# Editing a minibinder against TerE

The target was the tellurium resistance protein TerE from Serratia marcescens: MAVSLVKGGNVSLTKEAPTMNVAMVGLGWDARVTDGQGFDLDASVFAVGEDGKVLSDAHFIFFNNKTSPDGAVEHQGDNRTGEGDGDDEQVKIDLTKVSADIKKLVFAVTIYDAEARKQNFGMVSNSFMRVYNNDNGTEIARFDLSEDASTETAMVFGELYRHGAEWKFKAVGQGFAGGLAALASQHGVNI

The starting binder had 63 residues: RRRRRGRRAREAEAIEGFLARLRRAKRRGRPVTRERWGLDIDLEAMSEDHQFYLRFQVRMILQ

In silico complex, binder last:
Amino acid sequence: MAVSLVKGGNVSLTKEAPTMNVAMVGLGWDARVTDGQGFDLDASVFAVGEDGKVLSDAHFIFFNNKTSPDGAVEHQGDNRTGEGDGDDEQVKIDLTKVSADIKKLVFAVTIYDAEARKQNFGMVSNSFMRVYNNDNGTEIARFDLSEDASTETAMVFGELYRHGAEWKFKAVGQGFAGGLAALASQHGVNI
Amino acid sequence: RRRRRGRRAREAEAIEGFLARLRRAKRRGRPVTRERWGLDIDLEAMSEDHQFYLRFQVRMILQ
């Protein structure tokens, strides 16, 4: 089966799937709440260099800037909505196309309209990040986020990063104050 | 088209439509001003996150 990561853990995707050229990153959560509005989450990717900052504003990938300049990172847009089909957001990554100057892909998730809806990640259930081989659908690694996520409305779920000649997946699960704008600014996106 | 699908989806569609028009105008060399694109989309009616996304993409297109 896939490697199940705990917060702070990591795994070599290259060692687990040595023939994989194209990874799919799936992100998901439970959209239901008992009494309130459902949860709507937006996924984004910061493609960052050695200093942890995006190489340009174009390296901030989301539903309306779907493809990185090198063509390697492609947000799949609105869900592949089938009712209950697992991943709510997907990002395709051709590992062979990632520019050498990009050292890490940071996967961030934010709760849409969270302040007005009085929602935060402490209230989100069954959220996860997983990586699977796009060619054959085999799940390689998975991180199920814990229920102890903070009162924040933005979170880094995980990272794909270079380590030597390998690509690795790190389970992060860290909330960030100030929402999407603050998180993007921290990664060097011009606001 | 069903407008009851959810506010997030409606906002995302509005943003996509507006940006497609903006890109087309830019490619054709038409003048694009803040007054004009402000009249074409009600930014202030959107959620804060989508306002951020829209402003960000407008800057990217017009640079």

The site on TerE combined a hydrophobic patch (Phe60, Phe62, Phe63 and Leu180) with an acidic cluster (Asp40, Asp42, Asp78 and Glu89). Target loops also presented Asp57, Asn64, Asn65, Tyr112 and Asp113.

All structures and outcomes here were computed, with no binding measurements behind them. Each design was compared with the baseline, the best sequence up to that point.

## Met54 and Met57

Methionine in place of both Leu54 and Gln57 was strongly favored by the calculation and set a new baseline. The starting binder had no reliable placement on TerE, whereas this one docked with Met57 against target Phe62, Asn64 and Asn65. Met54 made no lasting contact. A flexible, nonpolar side chain plausibly suited the edge of the aromatic patch, although neither edit was tested alone.

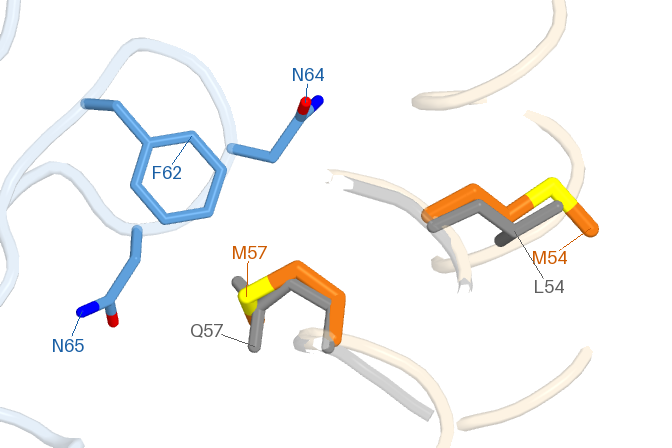
Methionine in place of Gln57 and Leu54, with old side chains gray, new ones orange, and target Phe62, Asn64 and Asn65 blue. The close-ups each come from a single predicted structure, whose polar contacts are dashed; the text follows the consensus of the predictions, so the two can differ.

## Tyr8

The calculation favored tyrosine in place of Arg8, and the edit was kept. Arginine had formed salt bridges with target Asp42, Asp78 and Glu89. Tyrosine preserved the packing on target Asp40 and Tyr112, and both packed against and hydrogen-bonded to Asp42. Binder Arg4 picked up bridges to Asp42 and Glu89, so the ring apparently added packing while those acids stayed paired.

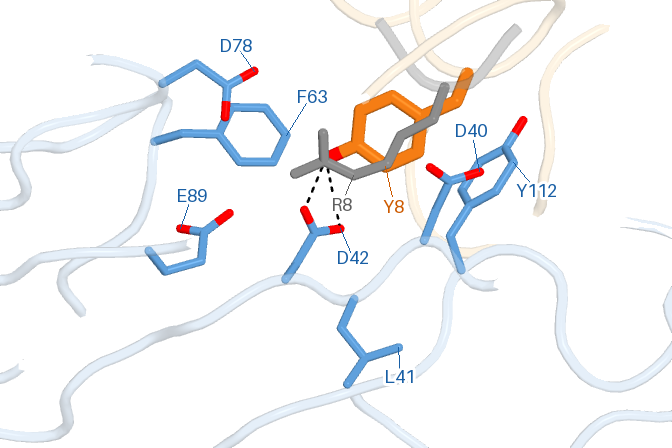
Tyrosine in place of Arg8, with target Asp40, Asp42, Glu89 and Tyr112.

## Glu1 and Ile53

Glutamate in place of Arg1, with isoleucine in place of Tyr53, was strongly disfavored. No dependable complex emerged. Arg1 had lacked a steady partner, while Tyr53 had rested on target Phe62, Phe63 and Leu180. A β-branched side chain may have fitted poorly there, or glutamate may have been repelled by the target's acids.

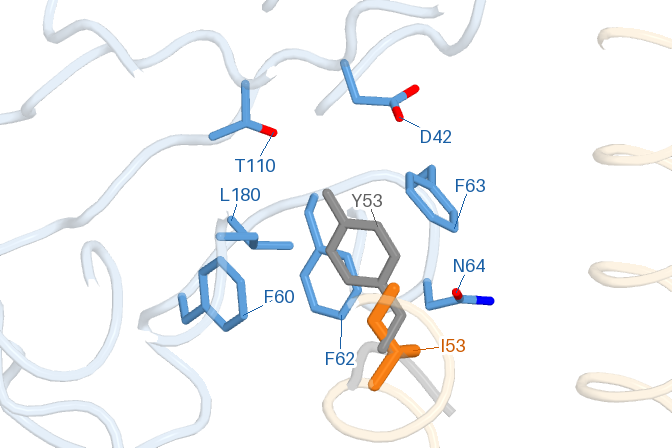
Isoleucine in place of Tyr53, with target Phe62, Phe63 and Leu180.

## Gln50, Glu57 and Glu60

The calculation heavily disfavored glutamine in place of His50 combined with glutamate in place of Met57 and Met60. Docking became uncertain. His50 had touched target Tyr112, Met57 had covered target Phe62, and Met60 had lain against target Asp57 and Ala58. Carboxylates probably made poor neighbors for an aromatic ring and an aspartate.

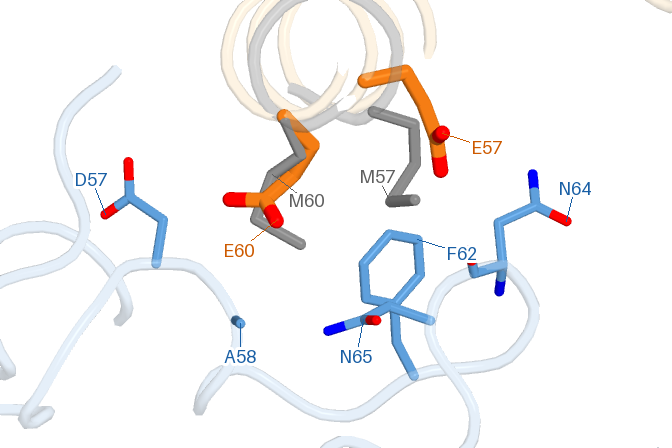
Glutamate in place of Met57 and Met60, with target Asp57, Ala58 and Phe62.

## Leu53 and His56

Leucine in place of Tyr53, with histidine in place of Phe56, was neither favored nor disfavored, and the baseline stood. Leucine kept tyrosine's hydrophobic partners and added target Phe60. Histidine gave up target Val189 but hydrogen-bonded to the backbone of target Asp57. Gains and losses may have balanced.

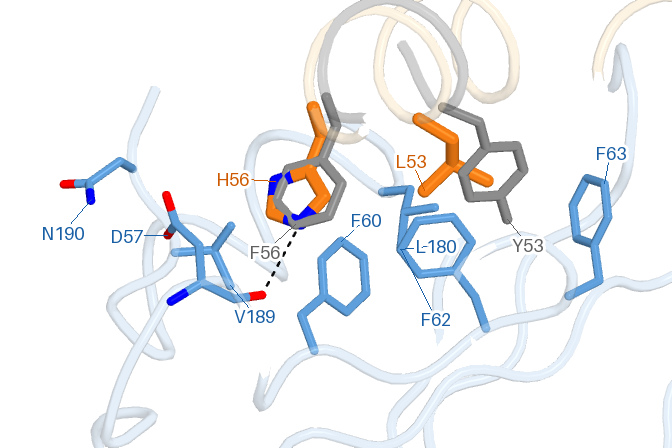
Leucine in place of Tyr53 and histidine in place of Phe56, with target Asp57, Phe60 and Phe62.

## Arg8 and Thr47

Arginine in place of Tyr8, together with threonine in place of Ser47, was sharply disfavored. Threonine met target Tyr112 and Asp113 as serine had. Arg8 reclaimed the salt bridges to target Asp42 and Glu89 while binder Arg4 lost them, suggesting that the arginines competed for the same acids.

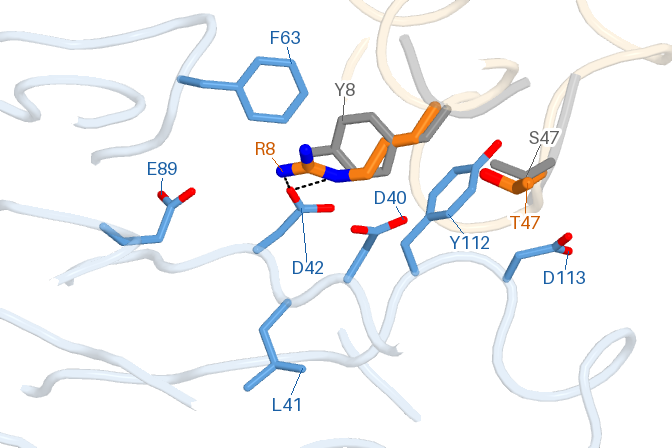
Arginine in place of Tyr8 and threonine in place of Ser47, with target Asp42, Glu89, Tyr112 and Asp113.

## Gln8

On its own, glutamine in place of Tyr8 was strongly disfavored by the calculation. It still reached target Asp40 and Tyr112, but neither packed against nor hydrogen-bonded to Asp42. Binder Arg4 again lost its bridges to Asp42 and Glu89. A flexible amide seemed a poor substitute for the broad, rigid phenol.

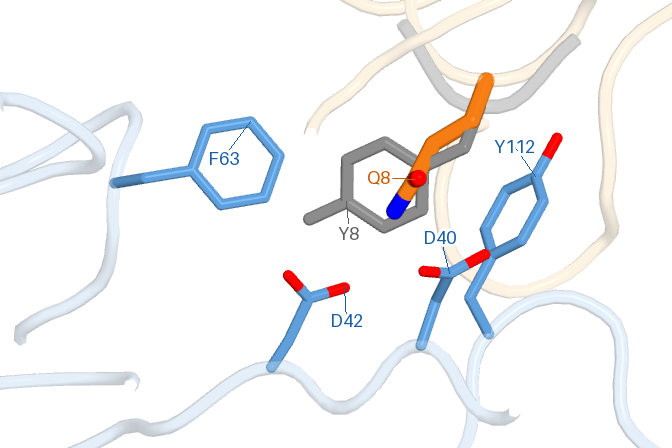
Glutamine in place of Tyr8, with target Asp40, Asp42 and Tyr112.

## Lys8, Tyr47 and Leu59

A design with lysine in place of Tyr8, tyrosine in place of Ser47 and leucine in place of Arg59 was heavily disfavored. It could not be placed reliably. Besides removing the Tyr8 ring, it enlarged a residue beside target Tyr112 and Asp113 and eliminated the charge that had paired with target Asp57. Any of these could have contributed.

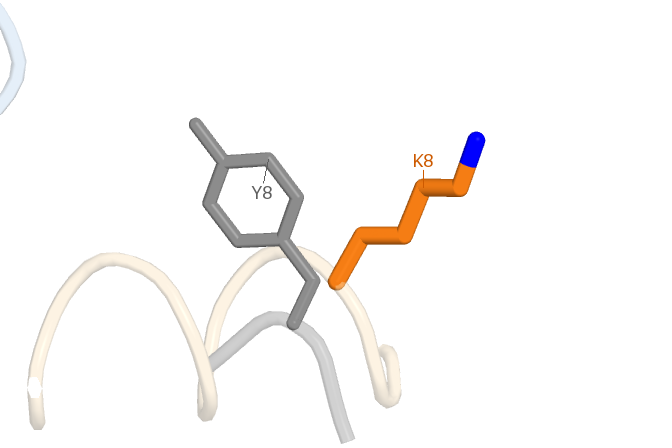
Lysine in place of Tyr8, with the old binder laid onto the new pose.

## Ala1 and Leu57

The calculation strongly disfavored alanine in place of Arg1 plus leucine in place of Met57. The binding mode was left unresolved. Since Arg1 had made no steady contact, the likelier cause was that branched leucine could not follow methionine's path along target Phe62, Asn64 and Asn65, though the edits were not separated.

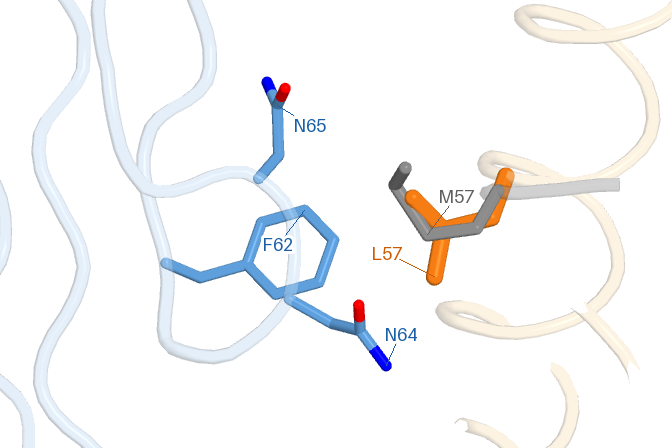
Leucine in place of Met57, with target Phe62, Asn64 and Asn65.

## Tyr3, His4 and Lys59

The calculation was indifferent to tyrosine in place of Arg3, histidine in place of Arg4 and lysine in place of Arg59, so none was kept. Lysine preserved the bridge to target Asp57 and the hydrogen bond to the target's Asn190 backbone. Position 3 lost target Asp88, and position 4 lost the acidic cluster. Those salt bridges were perhaps worth less than they looked, as is common for exposed ion pairs.

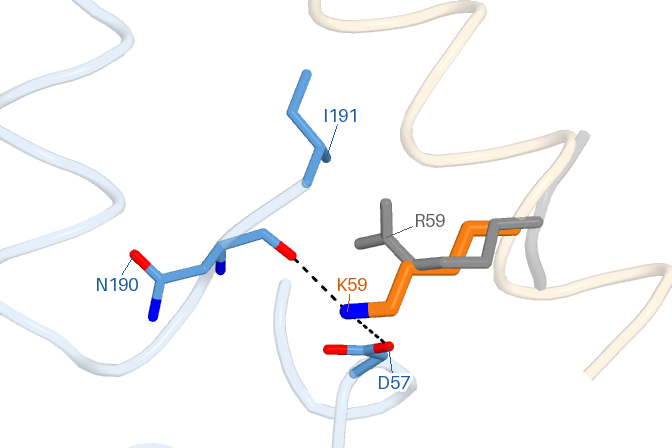
Lysine in place of Arg59, with target Asp57, Asn190 and Ile191.

## Phe50

Phenylalanine in place of His50 was strongly disfavored. This single edit left no credible docked structure. Histidine had packed against target Tyr112, as phenylalanine in principle could, so that contact did not explain the result. The smaller size or polarity of imidazole may have mattered.

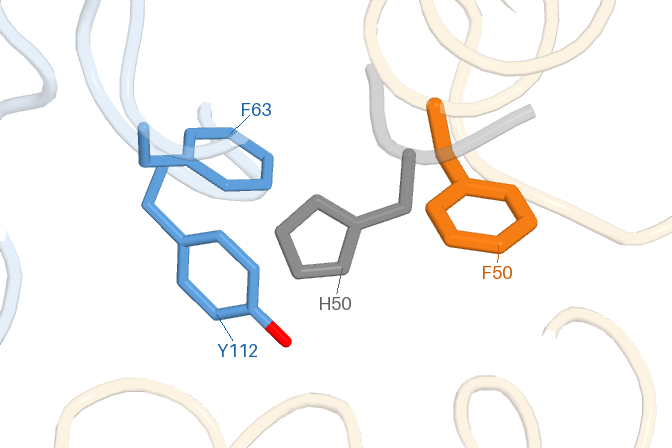
Phenylalanine in place of His50, with target Phe63 and Tyr112.

## Gln8 and Leu53

Glutamine in place of Tyr8, now with leucine in place of Tyr53, was probably disfavored. Leucine again covered the hydrophobic patch. This time glutamine hydrogen-bonded to target Asp42 and the Leu41 backbone, but still lacked tyrosine's packing on Asp42. Hydrogen bonding may have replaced only part of what the ring supplied.

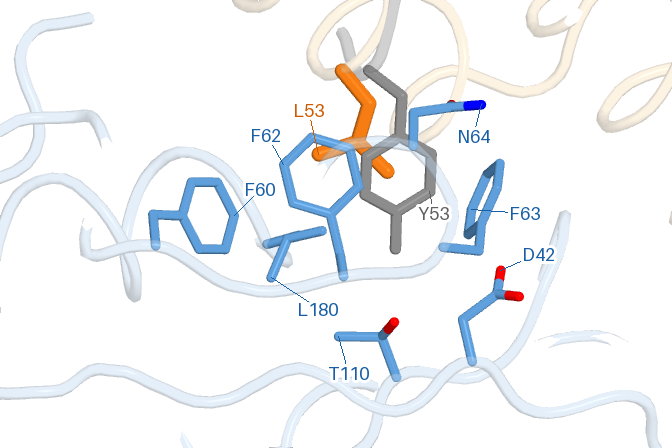
Leucine in place of Tyr53, with target Phe60, Phe62, Phe63 and Leu180.

## Met15, Ala47 and His56

Methionine in place of Ile15, alanine in place of Ser47 and histidine in place of Phe56 were together favored, and all entered the baseline. Ile15 had only grazed target Asn64, whereas Met15 reached target Phe63. Ala47 kept serine's partners, His56 again hydrogen-bonded to the target's Asp57 backbone, and binder Tyr53 gained target Phe60. Fuller coverage of the aromatic patch was a plausible reason, but no single edit could be credited.

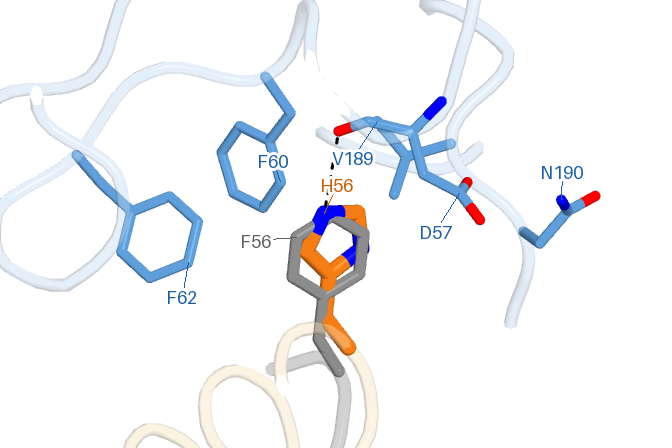
Histidine in place of Phe56, with target Asp57, Phe60 and Phe62.

## Ser5 and Leu53

Serine in place of Arg5, with leucine in place of Tyr53, came out about even and was not adopted. Serine formed new hydrogen bonds to target Asp40 and Arg117, while leucine touched the same residues as tyrosine. The added bonds may have done little more than replace bonds to water.

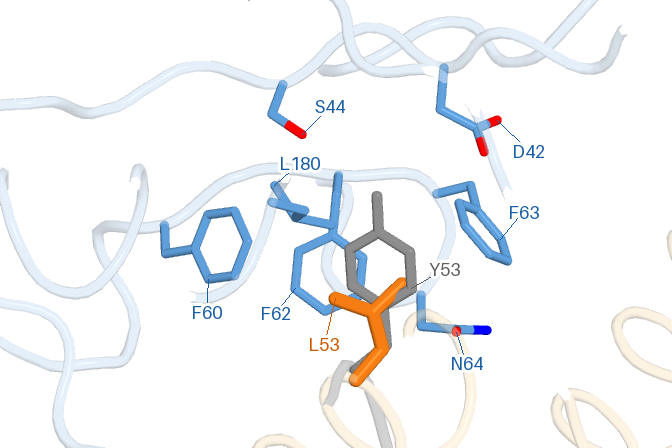
Leucine in place of Tyr53, with target Phe60, Phe62, Phe63 and Leu180.

## Tyr17, Asp30 and Gln34

Tyrosine in place of Gly17, aspartate in place of Arg30 and glutamine in place of Arg34 were slightly favored as a set and carried forward. None of these positions steadily touched TerE before or after, so contacts offered no explanation. Replacing a helical glycine might have steadied the binder's own fold.

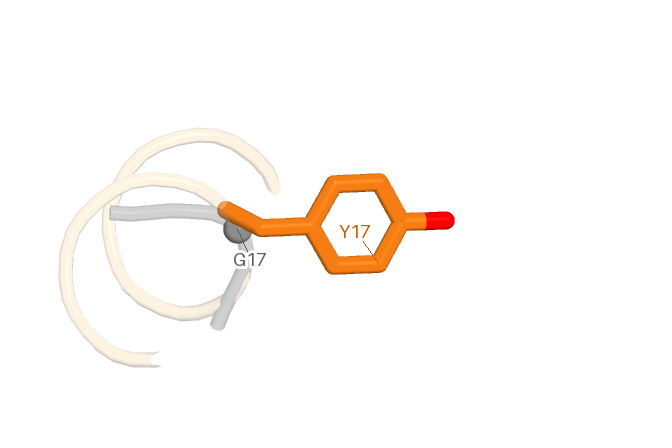
Tyrosine in place of Gly17, with no target residue close enough to draw.

## Tyr4, Asp57 and Lys60

The calculation sharply disfavored tyrosine in place of Arg4, aspartate in place of Met57 and lysine in place of Met60. The binder lost its defined position. Arg4 had bridged the acidic cluster, but an earlier design had tolerated its loss. Suspicion therefore fell more on the charges introduced where the methionines had packed against target Phe62, Ala58 and Asn65.

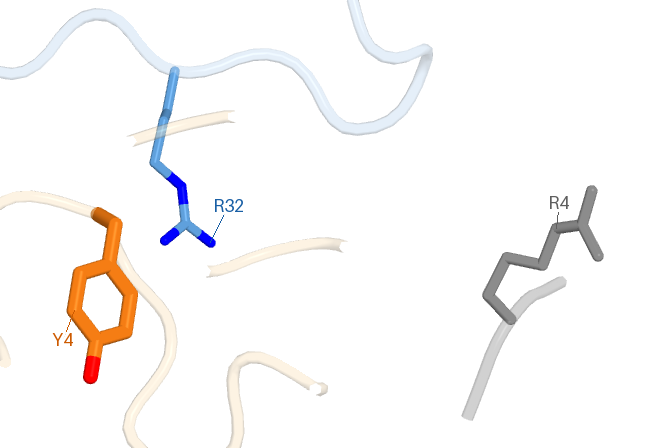
Tyrosine in place of Arg4 near target Arg32, with the old binder laid onto the new pose.

## Val2

Valine in place of Arg2 was essentially neutral in the calculation, leaving the baseline unchanged. Neither side chain held a lasting contact. Elsewhere, binder Glu16 gained a hydrogen bond to target Asn64, while binder Arg3 approached the like-charged target Arg32.

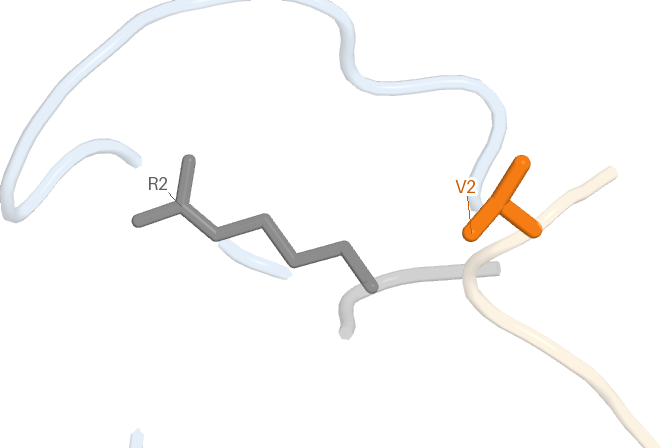
Valine in place of Arg2, with the old binder laid onto the new pose.

## Gln8, Glu52 and Trp56

Glutamine in place of Tyr8, glutamate in place of Phe52 and tryptophan in place of His56 were strongly disfavored together. No trustworthy complex resulted. Phe52 had lain on target Phe60, Leu180, Ala181 and Ala184, a nonpolar surface probably unsuited to a carboxylate. Losing Tyr8 and adding bulk beside target Asp57 and Phe62 may have compounded the problem.

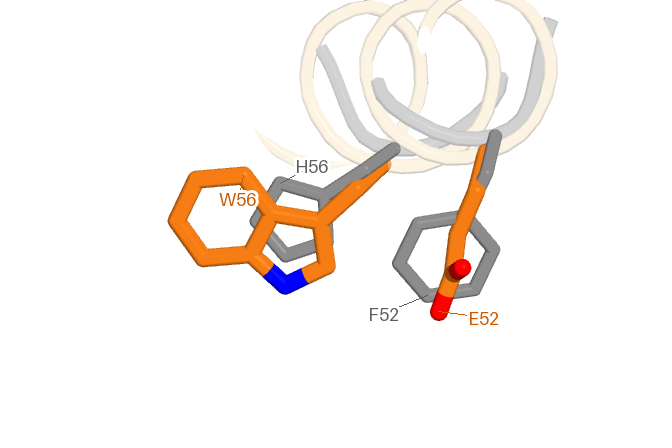
Glutamate in place of Phe52 and tryptophan in place of His56, with the old binder laid onto the new pose.

## The binder and its interface

The best design carried Tyr8, Met15, Tyr17, Asp30, Gln34, Ala47, Met54, His56 and Met57. It was strongly favored over the start, and its interface was predicted with confidence.

Its sequence was: RRRRRGRYAREAEAMEYFLARLRRAKRRGDPVTQERWGLDIDLEAMAEDHQFYMRHMVRMILQ

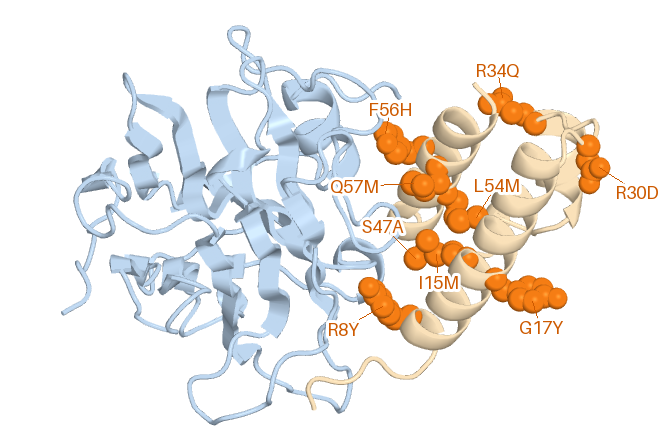
The final complex, with TerE pale blue, the binder pale orange and side chains that differ from the start as orange spheres.

The predictions favored a binder whose third helix laid Phe52, Tyr53, His56 and Met57 across the target's hydrophobic patch, with Met60 alongside and Met15 reaching in from the first helix. Position 53 accepted tyrosine or leucine, and position 56 phenylalanine or histidine. Every design that replaced Met57 or His50 was strongly disfavored, although only His50 was tested alone.

On the polar side, the predictions favored tyrosine at binder position 8, against target Asp40, Asp42 and Tyr112, over arginine or glutamine. Small serine or alanine suited binder position 47, and either arginine or lysine at 59 paired with target Asp57. The clearest edits to avoid were loss of Tyr8 and phenylalanine at 50. Combined edits also argued, less directly, against charge at 52, 57 or 60, isoleucine at 53, leucine at 57, and large rings at 47 or 56.